An aspartate in a surface loop, flanked by a second aspartate and by the glutamates of a nearby helix, marked the site studied on the peptidase A2 domain-containing protein from Paenibacillus. Leucine, proline and aromatic side chains lay beside this acidic patch, and the binder was a nanobody (VHH). All structures and binding outcomes described here came from computational prediction, and none was measured.

Target sequence, possibly a single domain of the protein: MKLNMIYGLPFVDAVFSHRGKEITVSNVLIDTGSATTLLSAEIALELGLEPELTDTIQTMRGVGGKEFVYEKNLDKLTLDSASILEYTIQIGDMDYGIHINAIIGTDFLTNAKIVVDLSELEIYVKVK

Starting nanobody: EVQLVESGGGLVQAGGSLRLSCVASGIPVSRRILAWYRQPPGNERDWVATITRKGTHYADSVKGRFTVSRDNAKNTLYLQMNSLEPEDTATYYCWDMRSNIWGQGTLVTVSS

The predicted pose of the binder on its target:
């Protein structure tokens, strides 16, 4: 799968699936500096991942200060040829001034055995 | 400091209509993800509706009857409730996702 380099950052498409609904999400940032995977609340609501009082709430800290995310169990996340079922993701506002719909962190990249090849500007699943 | 203040609750007959307001201070409502929740007497707080930068989303129990909207000039979130039923009786709260701040709530009572 080819990387789309925008502002020097690597973006891809990924497929998020929940309760029989499937959305191909563009502007998904591959971020080896993030330990967690995030989805924008706008897309999460289209998938039926609305916040509930019983949801785990986490605090994210950034340059703009503290903000809150809620955690949901997503039915399936697909990147390239890899799919992970029943995946816990974080959902946040993600209003960062740059158009980012989701962030795929090292949690997913390691679990899905993804190789990020910045020399060829691509990602692929490591086969061995 | 973020504050959300709900108003417009009251007693209404089944089949009637009511509009709730949530006046915000400390945030601009124009770009925020804002939601309405409700807590029926003796029950848990349930999601009702959310407004995002791109659209609106509703719980199945209120689709077609309730409409969430905002007025950026008044910095106010609205919930228009039509065809009210006794099971809509609850305290209604507005919520700002980014700050995790809740309003104090406004009581809606729907009589049969």
């Amino acid at each position: 799968m080819k990387l789309n380099m925008i502002y020097g950052l690597p973006f891809v498409d990924a497929v998020f699936s929940h309760r029989g609904k499937e959305i191909t999400v563009s502007n998904v940032l591959i971020d080896t500096g993030s330990a967690t995977t995030l989805l924008s609340a706008e897309i999460a609501l289209e998938l039926g991942l609305e916040p509930e009082l019983t949801d785990t709430i986490q605090t994210m800290r950034g340059v703009g200060g503290k903000e809150f995310v809620y955690e949901k169990n997503l039915d399936k996340l697909t990147l390239d040829s890899a799919s992970i079922l029943e995946y816990t993701i974080q959902i946040g506002d993600m209003d960062y001034g740059i158009h980012i719909n989701a962030i795929i962190g090292t949690d997913f990249l390691t679990n899905a055995k993804i190789v990020v090849d910045l020399s060829e500007l691509e990602i692929y699943v490591k086969v061995k | 400091e973020v504050q959300l203040v709900e108003s417009g609750g009251g007693l209404v007959q089944a089949g009637g209509s009511l509009r709730l307001s949530c006046v915000a201070s400390g945030i601009p409502v124009s770009r925020r993800i804002l939601a309405w929740y409700r807590q029926p007497p003796g029950n848990e707080r349930d999601w009702v509706a959310t407004i995002t930068r791109k659209g609106t989303h509703y719980a199945d129990s209120v689709k077609g009857r309730f409409t969430v909207s905002r007025d950026n000039a008044k910095n106010t979130l609205y919930l228009q409730m039509n065809s009210l039923e006794p099971e809509d009786t609850a305290t209604y709260y507005c919520w700002d996702m980014r700050s995790n701040i809740w309003g104090q709530g406004t009581l809606v009572t729907v009589s049969s």

Residues were numbered sequentially along each chain, without an antibody numbering scheme. In the starting model, binder R31 and I33 in CDR1 met the target's loop aspartates, D95 and D93 respectively. CDR2 lay along target E42 and L45 in the helix, with its R53 also reaching the aspartates. CDR3 covered target P51, F68, Y70 and their neighbours, while the framework touched target E50, P51 and L53. Each round mutated the incumbent, the best design up to that point, and was compared with it.

Round 1 combined T50→S in CDR2 with S99→P in CDR3 and gave a far poorer predicted binder. Binder T50 had rested on target L45, and binder S99 had only grazed target F68. The variant could not be placed reliably on the target, so no new contacts could be read. Proline may have distorted CDR3 by restricting its backbone, but the mutations were not separated.

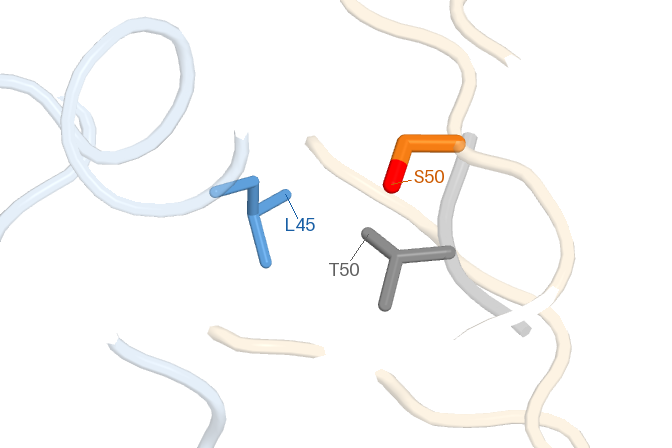
T50→S beside target L45, with the old side chain in gray, the new one in orange and the target's residues in blue. Here and below, any dashes link polar atoms that lie close in one sampled model; a bond that most other predictions lack is treated as absent in the text.

In round 2, H57→V in CDR2 and R98→K in CDR3 left predicted binding essentially unchanged. Valine took over the histidine's contact with target L45. Lysine kept the positive charge and, like the arginine, only skimmed target E67, F68 and D93, though it no longer reached target D95. The starting design remained the incumbent.

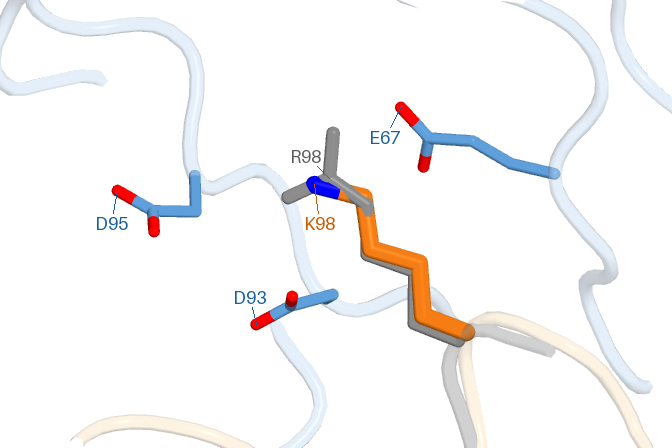
R98→K with target E67, D93 and D95.

Round 3 made the single CDR1 mutation I33→V, and predicted binding improved. Isoleucine had lain against target D93. Valine, one carbon smaller, kept that contact, added one with target A41 and donated a backbone hydrogen bond to D93. Binder R98 also settled against this aspartate. The shorter side chain probably let the binder's main chain approach the carboxylate, and the mutation was carried forward.

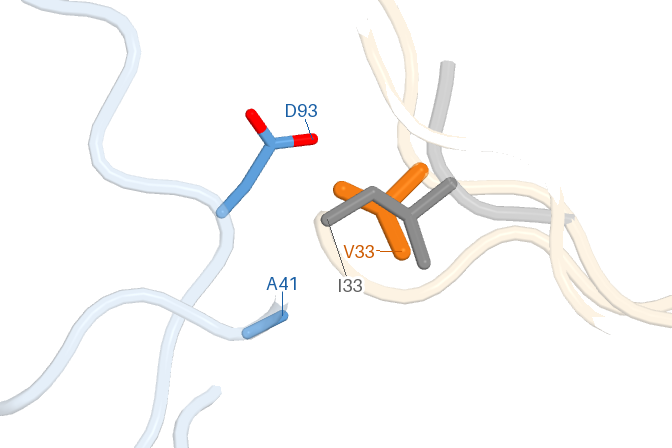
I33→V with target A41 and D93.

Round 4 paired H57→F with M97→L in CDR3, and the predicted effect was positive. In the incumbent, binder H57 had touched target L45 and hydrogen-bonded to target E42. Phenylalanine gave up the bond but spread across E42, L45 and E46 of the target helix. Leucine retained the methionine's contacts with target Y70 and G92 and lost that with A41. Salt bridges from binder R53 to target D95 and from binder R98 to target E67 also disappeared. Broader coverage of the helix may have outweighed these losses, although neither mutation could be credited alone. Both were kept.

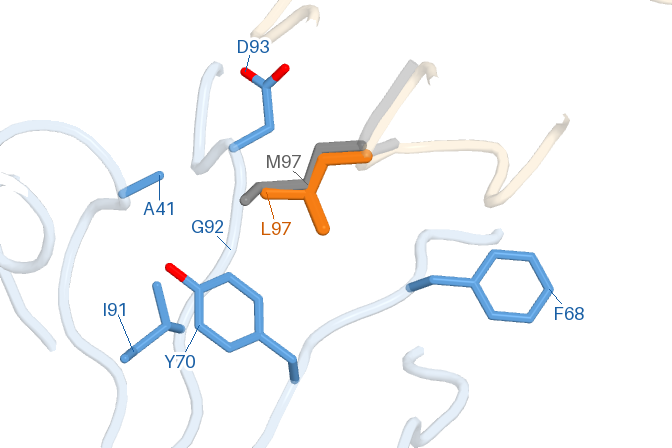
M97→L among target A41, F68, Y70, I91, G92 and D93.

With K54→R in CDR2 and S99→A, round 5 produced no appreciable change in predicted binding. Lysine had leaned on target E42, and arginine added a salt bridge to it, while alanine stayed as marginal to target F68 as serine had been. Binder Y37 gained packing against target P51. An exposed ion pair may repay little of its cost in shed water, and neither mutation was adopted.

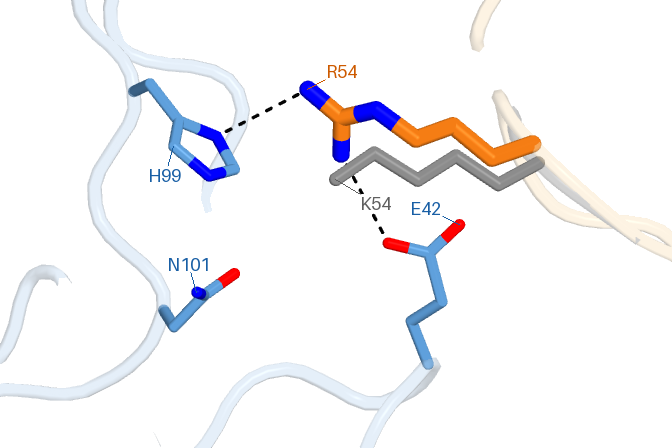
K54→R near target E42, H99 and N101.

Round 6 introduced R53→F and S99→G, which sharply reduced predicted binding. Binder R53 had formed a salt bridge with target D93, hydrogen-bonded to its backbone and lain against target D95. Phenylalanine, which has neither charge nor side-chain donors, found no stable contact. Glycine still only brushed target F68, and a regained salt bridge from binder R98 to target E67 did not compensate. Loss of the arginine was the likelier cause.

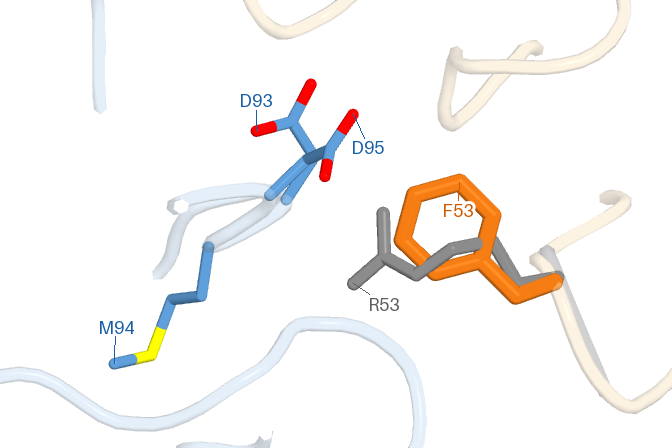
R53→F beside target D93, M94 and D95.

V33→M and the CDR3 mutation W95→V followed in round 7, with a strongly negative predicted effect. Binder V33 had fitted against target A41 and D93, and binder W95 had covered target P51. No dependable arrangement of the complex emerged afterwards. Methionine could have crowded the first spot, valine could have left a gap over the proline, or both.

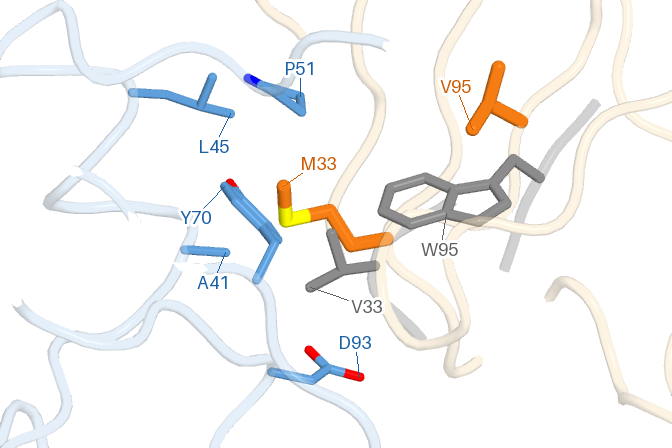
V33→M and W95→V with target A41, L45, P51, Y70 and D93.

Round 8 joined T50→S to G55→Q, both in CDR2, and yielded a better predicted binder. Serine preserved the threonine's contact with target L45. Glycine had scarcely reached target E42, whereas glutamine hydrogen-bonded to both E42 and E46 and rested against the latter. An amide suits these glutamates and plausibly explained the gain, though it was not tested alone. Both mutations entered the incumbent. The tolerance of serine here also pointed to proline as the problem in round 1.

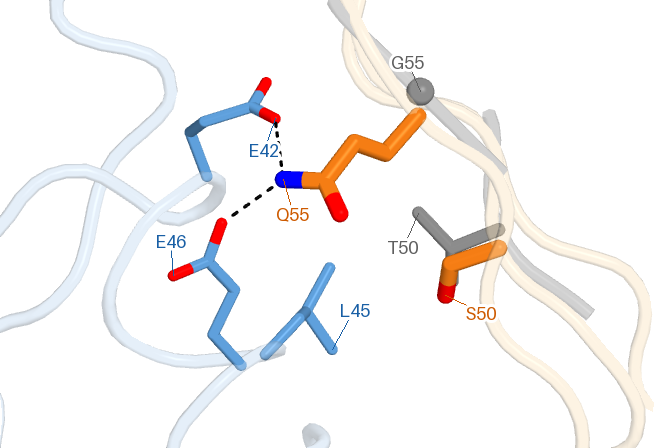
G55→Q and T50→S with target E42, L45 and E46.

In round 9, R32→Y in CDR1 and S50→L reduced predicted binding. Binder position 32 hardly met target D93 with either side chain. Leucine kept the serine's contact with target L45 and extended to target P51. Contacts shifted elsewhere too: binder R53 gained a hydrogen bond to the backbone of target M94, and binder R98 exchanged one to the backbone of target D95 for a salt bridge with target E67. These changes did not clearly explain the decline, which might have reflected extra bulk or the loss of a positive charge near an acidic surface.

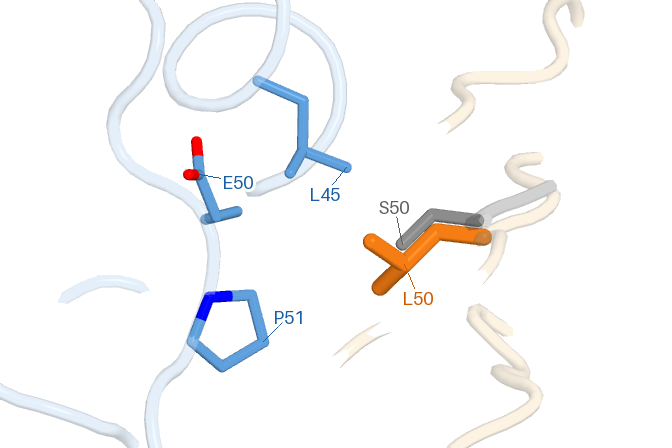
S50→L with target L45, E50 and P51.

Round 10 tested T52→H alone in CDR2, and predicted binding was greatly reduced. Threonine had sat against target E42 and hydrogen-bonded to it. Histidine touched target A41, E42 and D93 and bonded to the backbones of the latter two. However, binder V33 lost its backbone hydrogen bond to D93, and binder R53 gave up its salt bridge there and its contact with target D95, turning toward target E42 and I100. The larger ring apparently made its own contacts by displacing more valuable ones.

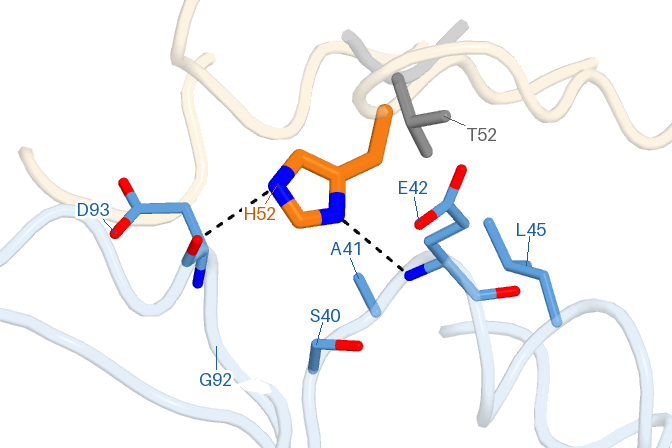
T52→H among target S40, A41, E42, L45, G92 and D93.

The sole mutation of round 11, V33→K, made a much poorer predicted binder. Valine's close fit against target A41 and D93 gave way to a complex too uncertain to interpret. Although a positive charge might seem suited to the aspartate, this position probably lacked room for a long side chain.

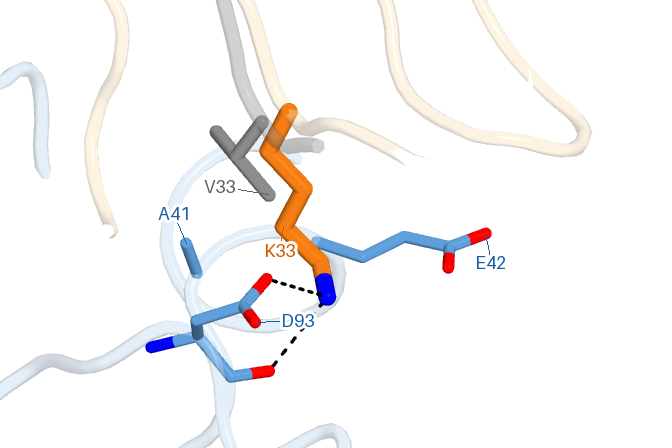
V33→K near target A41, E42 and D93.

Round 12 brought R53→N together with L97→F, and the predicted effect was large and negative. Asparagine made none of the arginine's contacts with target D93 and D95 and merely skirted target E42. Phenylalanine added target A41, I91 and D93 to the leucine's contacts with Y70 and G92. Binder R98 gained a salt bridge to target D93, but binder V33 lost its hold on that residue. Either the missing arginine or crowding by the new ring could have been responsible.

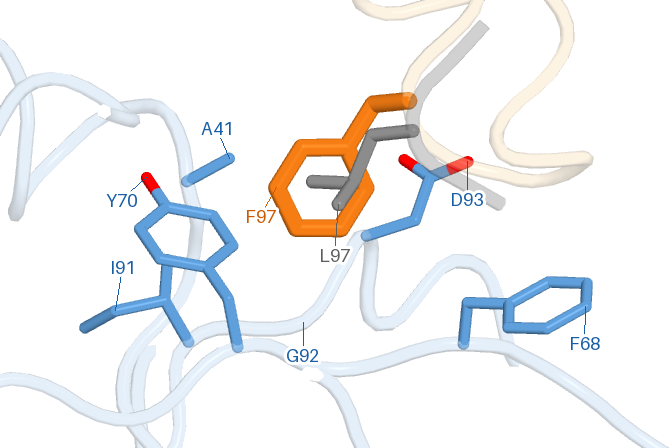
L97→F among target A41, F68, Y70, I91, G92 and D93.

After R53→K and F57→L in round 13, predicted binding fell steeply. Lysine conserved the charge but lost the arginine's bonds to target D93, making only glancing contact with target E42 and D95. This suggested that the reach and multiple donors of the guanidinium group mattered. Leucine held target L45 but not E46, and binder Q55 traded its hydrogen bond to E46 for one to the backbone of target E42, so both mutations may have contributed.

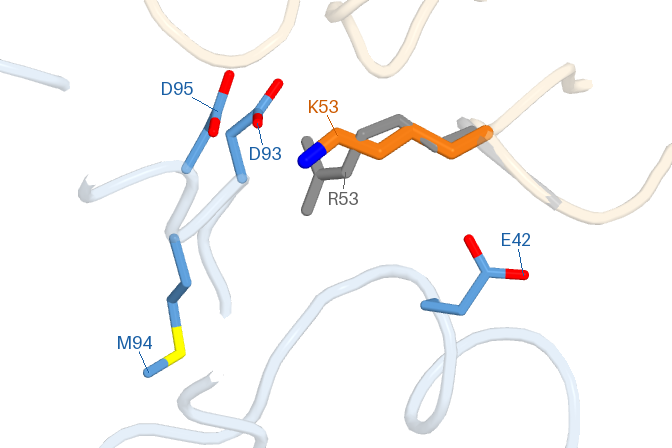
R53→K with target E42, D93, M94 and D95.

Round 14 examined S99→Y by itself, and the predicted effect was neutral. Despite its size, tyrosine only grazed target F68, as serine had, along with target K66. Neighbouring binder R98 replaced its hydrogen bond to the backbone of target D95 with salt bridges to target D93 and D95, without evident benefit. Binder position 99 appeared peripheral, and serine was retained.

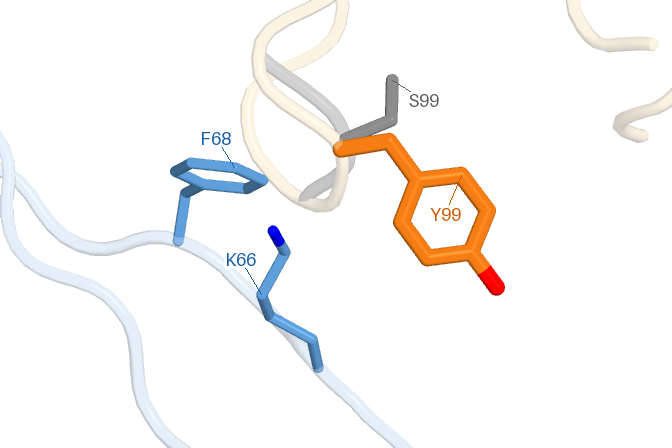
S99→Y near target K66 and F68.

R53→K and R98→Y, combined in round 15, gave a far poorer predicted binder. Lysine again failed to engage target D93. Tyrosine kept the main-chain hydrogen bond from binder position 98 to target F68 and the packing on D93, and it gained target E67 while losing the bond to the backbone of target D95. The result was consistent with a need for binder R53, although removing the charge at position 98 could have added to the cost.

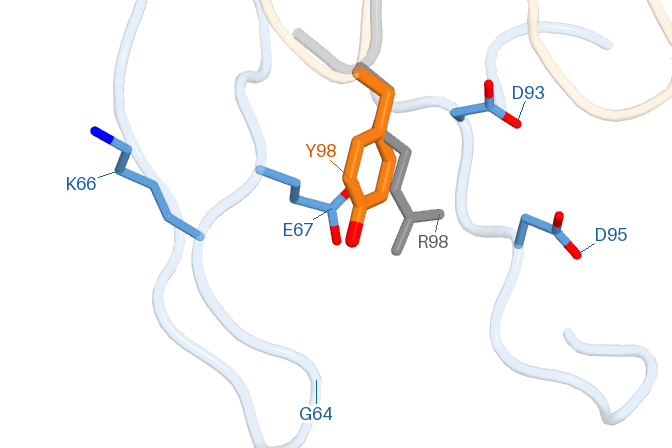
R98→Y with target G64, K66, E67, D93 and D95.

Round 16 coupled V33→I with S99→Y, and predicted binding was markedly reduced. Isoleucine still touched target A41 and D93 but lacked the valine's backbone hydrogen bond, while tyrosine remained at the fringe of target K66 and F68. Because S99→Y alone had been neutral in the same incumbent, the return to isoleucine was the probable cause, in agreement with round 3.

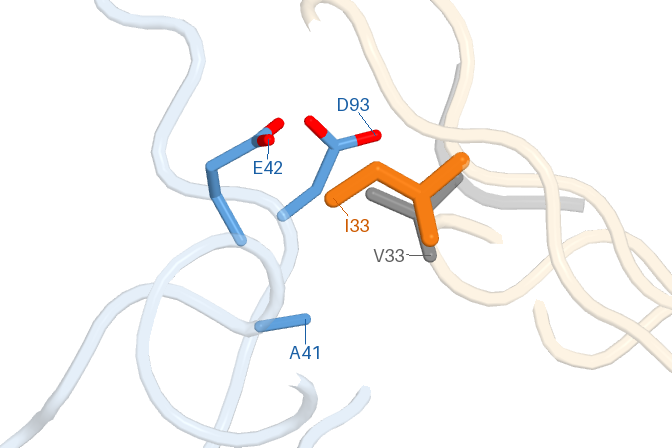
V33→I with target A41, E42 and D93.

In round 17, V33→I was paired with K54→N, and the predicted effect was negative, though less severe. Asparagine kept the lysine's contact with target E42 and added a hydrogen bond. This time isoleucine preserved both the packing on target A41 and D93 and the backbone bond to D93. The contacts therefore did not explain the decline, and that bond alone was unlikely to account for the preference for valine.

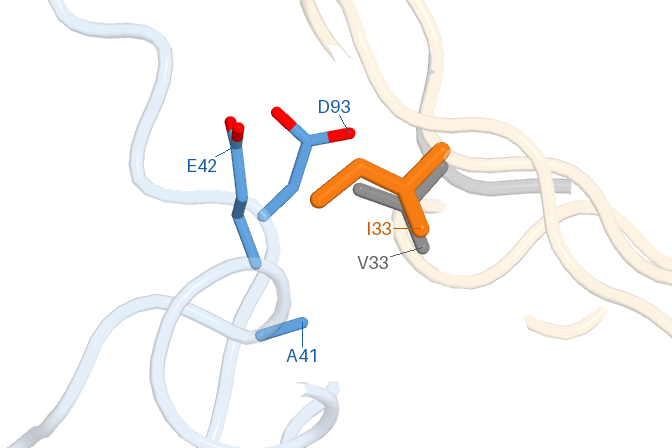
V33→I alongside target A41, E42 and D93.

Round 18 applied R53→K with N100→V in CDR3, and predicted binding dropped substantially. Valine lay against target F68 as asparagine had. Lysine once more lost the arginine's bonds to target D93, and the backbone bond from binder V33 to that aspartate went with them. Gains elsewhere, including a salt bridge from binder R98 to target E67, did not offset this. Lysine at binder position 53 had now fared badly with three different partners, making it the likely common cause.

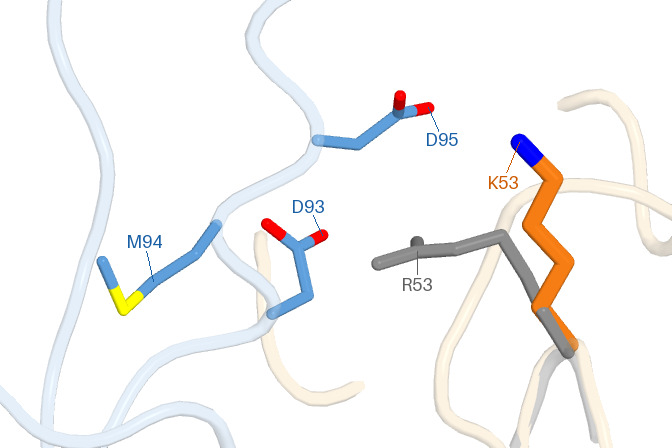
R53→K beside target D93, M94 and D95.

F57→P and N100→D in round 19 resulted in a much poorer predicted binder. Proline touched target L45 but lost the phenylalanine's contact with E46, and binder Q55 again shifted its hydrogen bond from target E46 to the backbone of E42. Aspartate maintained the contact with target F68. Reduced coverage of the helix, backbone strain from proline and a new negative charge facing an acidic target were all plausible causes.

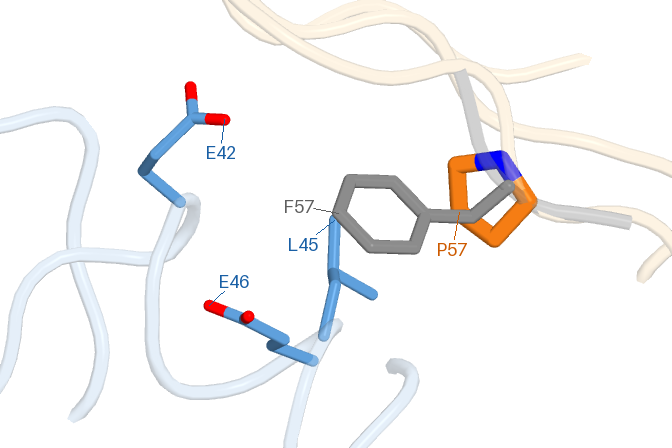
F57→P with target E42, L45 and E46.

The best design overall was the incumbent established in round 8, which carried I33→V, T50→S, G55→Q, H57→F and M97→L. It was a far better predicted binder than the starting nanobody, and its interface was modelled with confidence.

Final nanobody: EVQLVESGGGLVQAGGSLRLSCVASGIPVSRRVLAWYRQPPGNERDWVASITRKQTFYADSVKGRFTVSRDNAKNTLYLQMNSLEPEDTATYYCWDLRSNIWGQGTLVTVSS

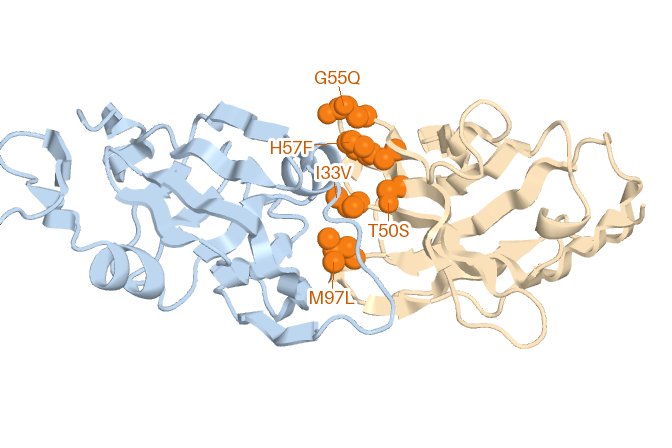
The whole final complex, with the target in pale blue, the binder in pale orange and the side chains that differ from the start as orange spheres.

Taken together, the predictions favored a binder that engaged target D93 precisely. They called for a small, branched valine at binder position 33, whose backbone could reach the aspartate, and for arginine at position 53, which bound both its side chain and its backbone. Every design lacking that arginine fared far worse, although each carried a second mutation. Along the target helix bearing E42, L45 and E46, the favored binder had compact residues at positions 50 and 52, a hydrogen-bonding glutamine at 55 and an aromatic ring at 57, the last two supported only by paired mutations. Binder L97 against target Y70 and G92, binder W95 against target P51, and the unmutated framework contacts completed the packing, while binder position 99 tolerated alanine or tyrosine.

The predictions disfavored larger side chains at binder positions 33 and 52 and every tested replacement of R53, even lysine. Less certainly, they disfavored proline at 57 or 99, leucine at 50 and a small residue at 95. Extra contacts or salt bridges did not by themselves improve predicted binding, and the changes most consistently worth avoiding were those that loosened the hold of binder V33 and R53 on target D93.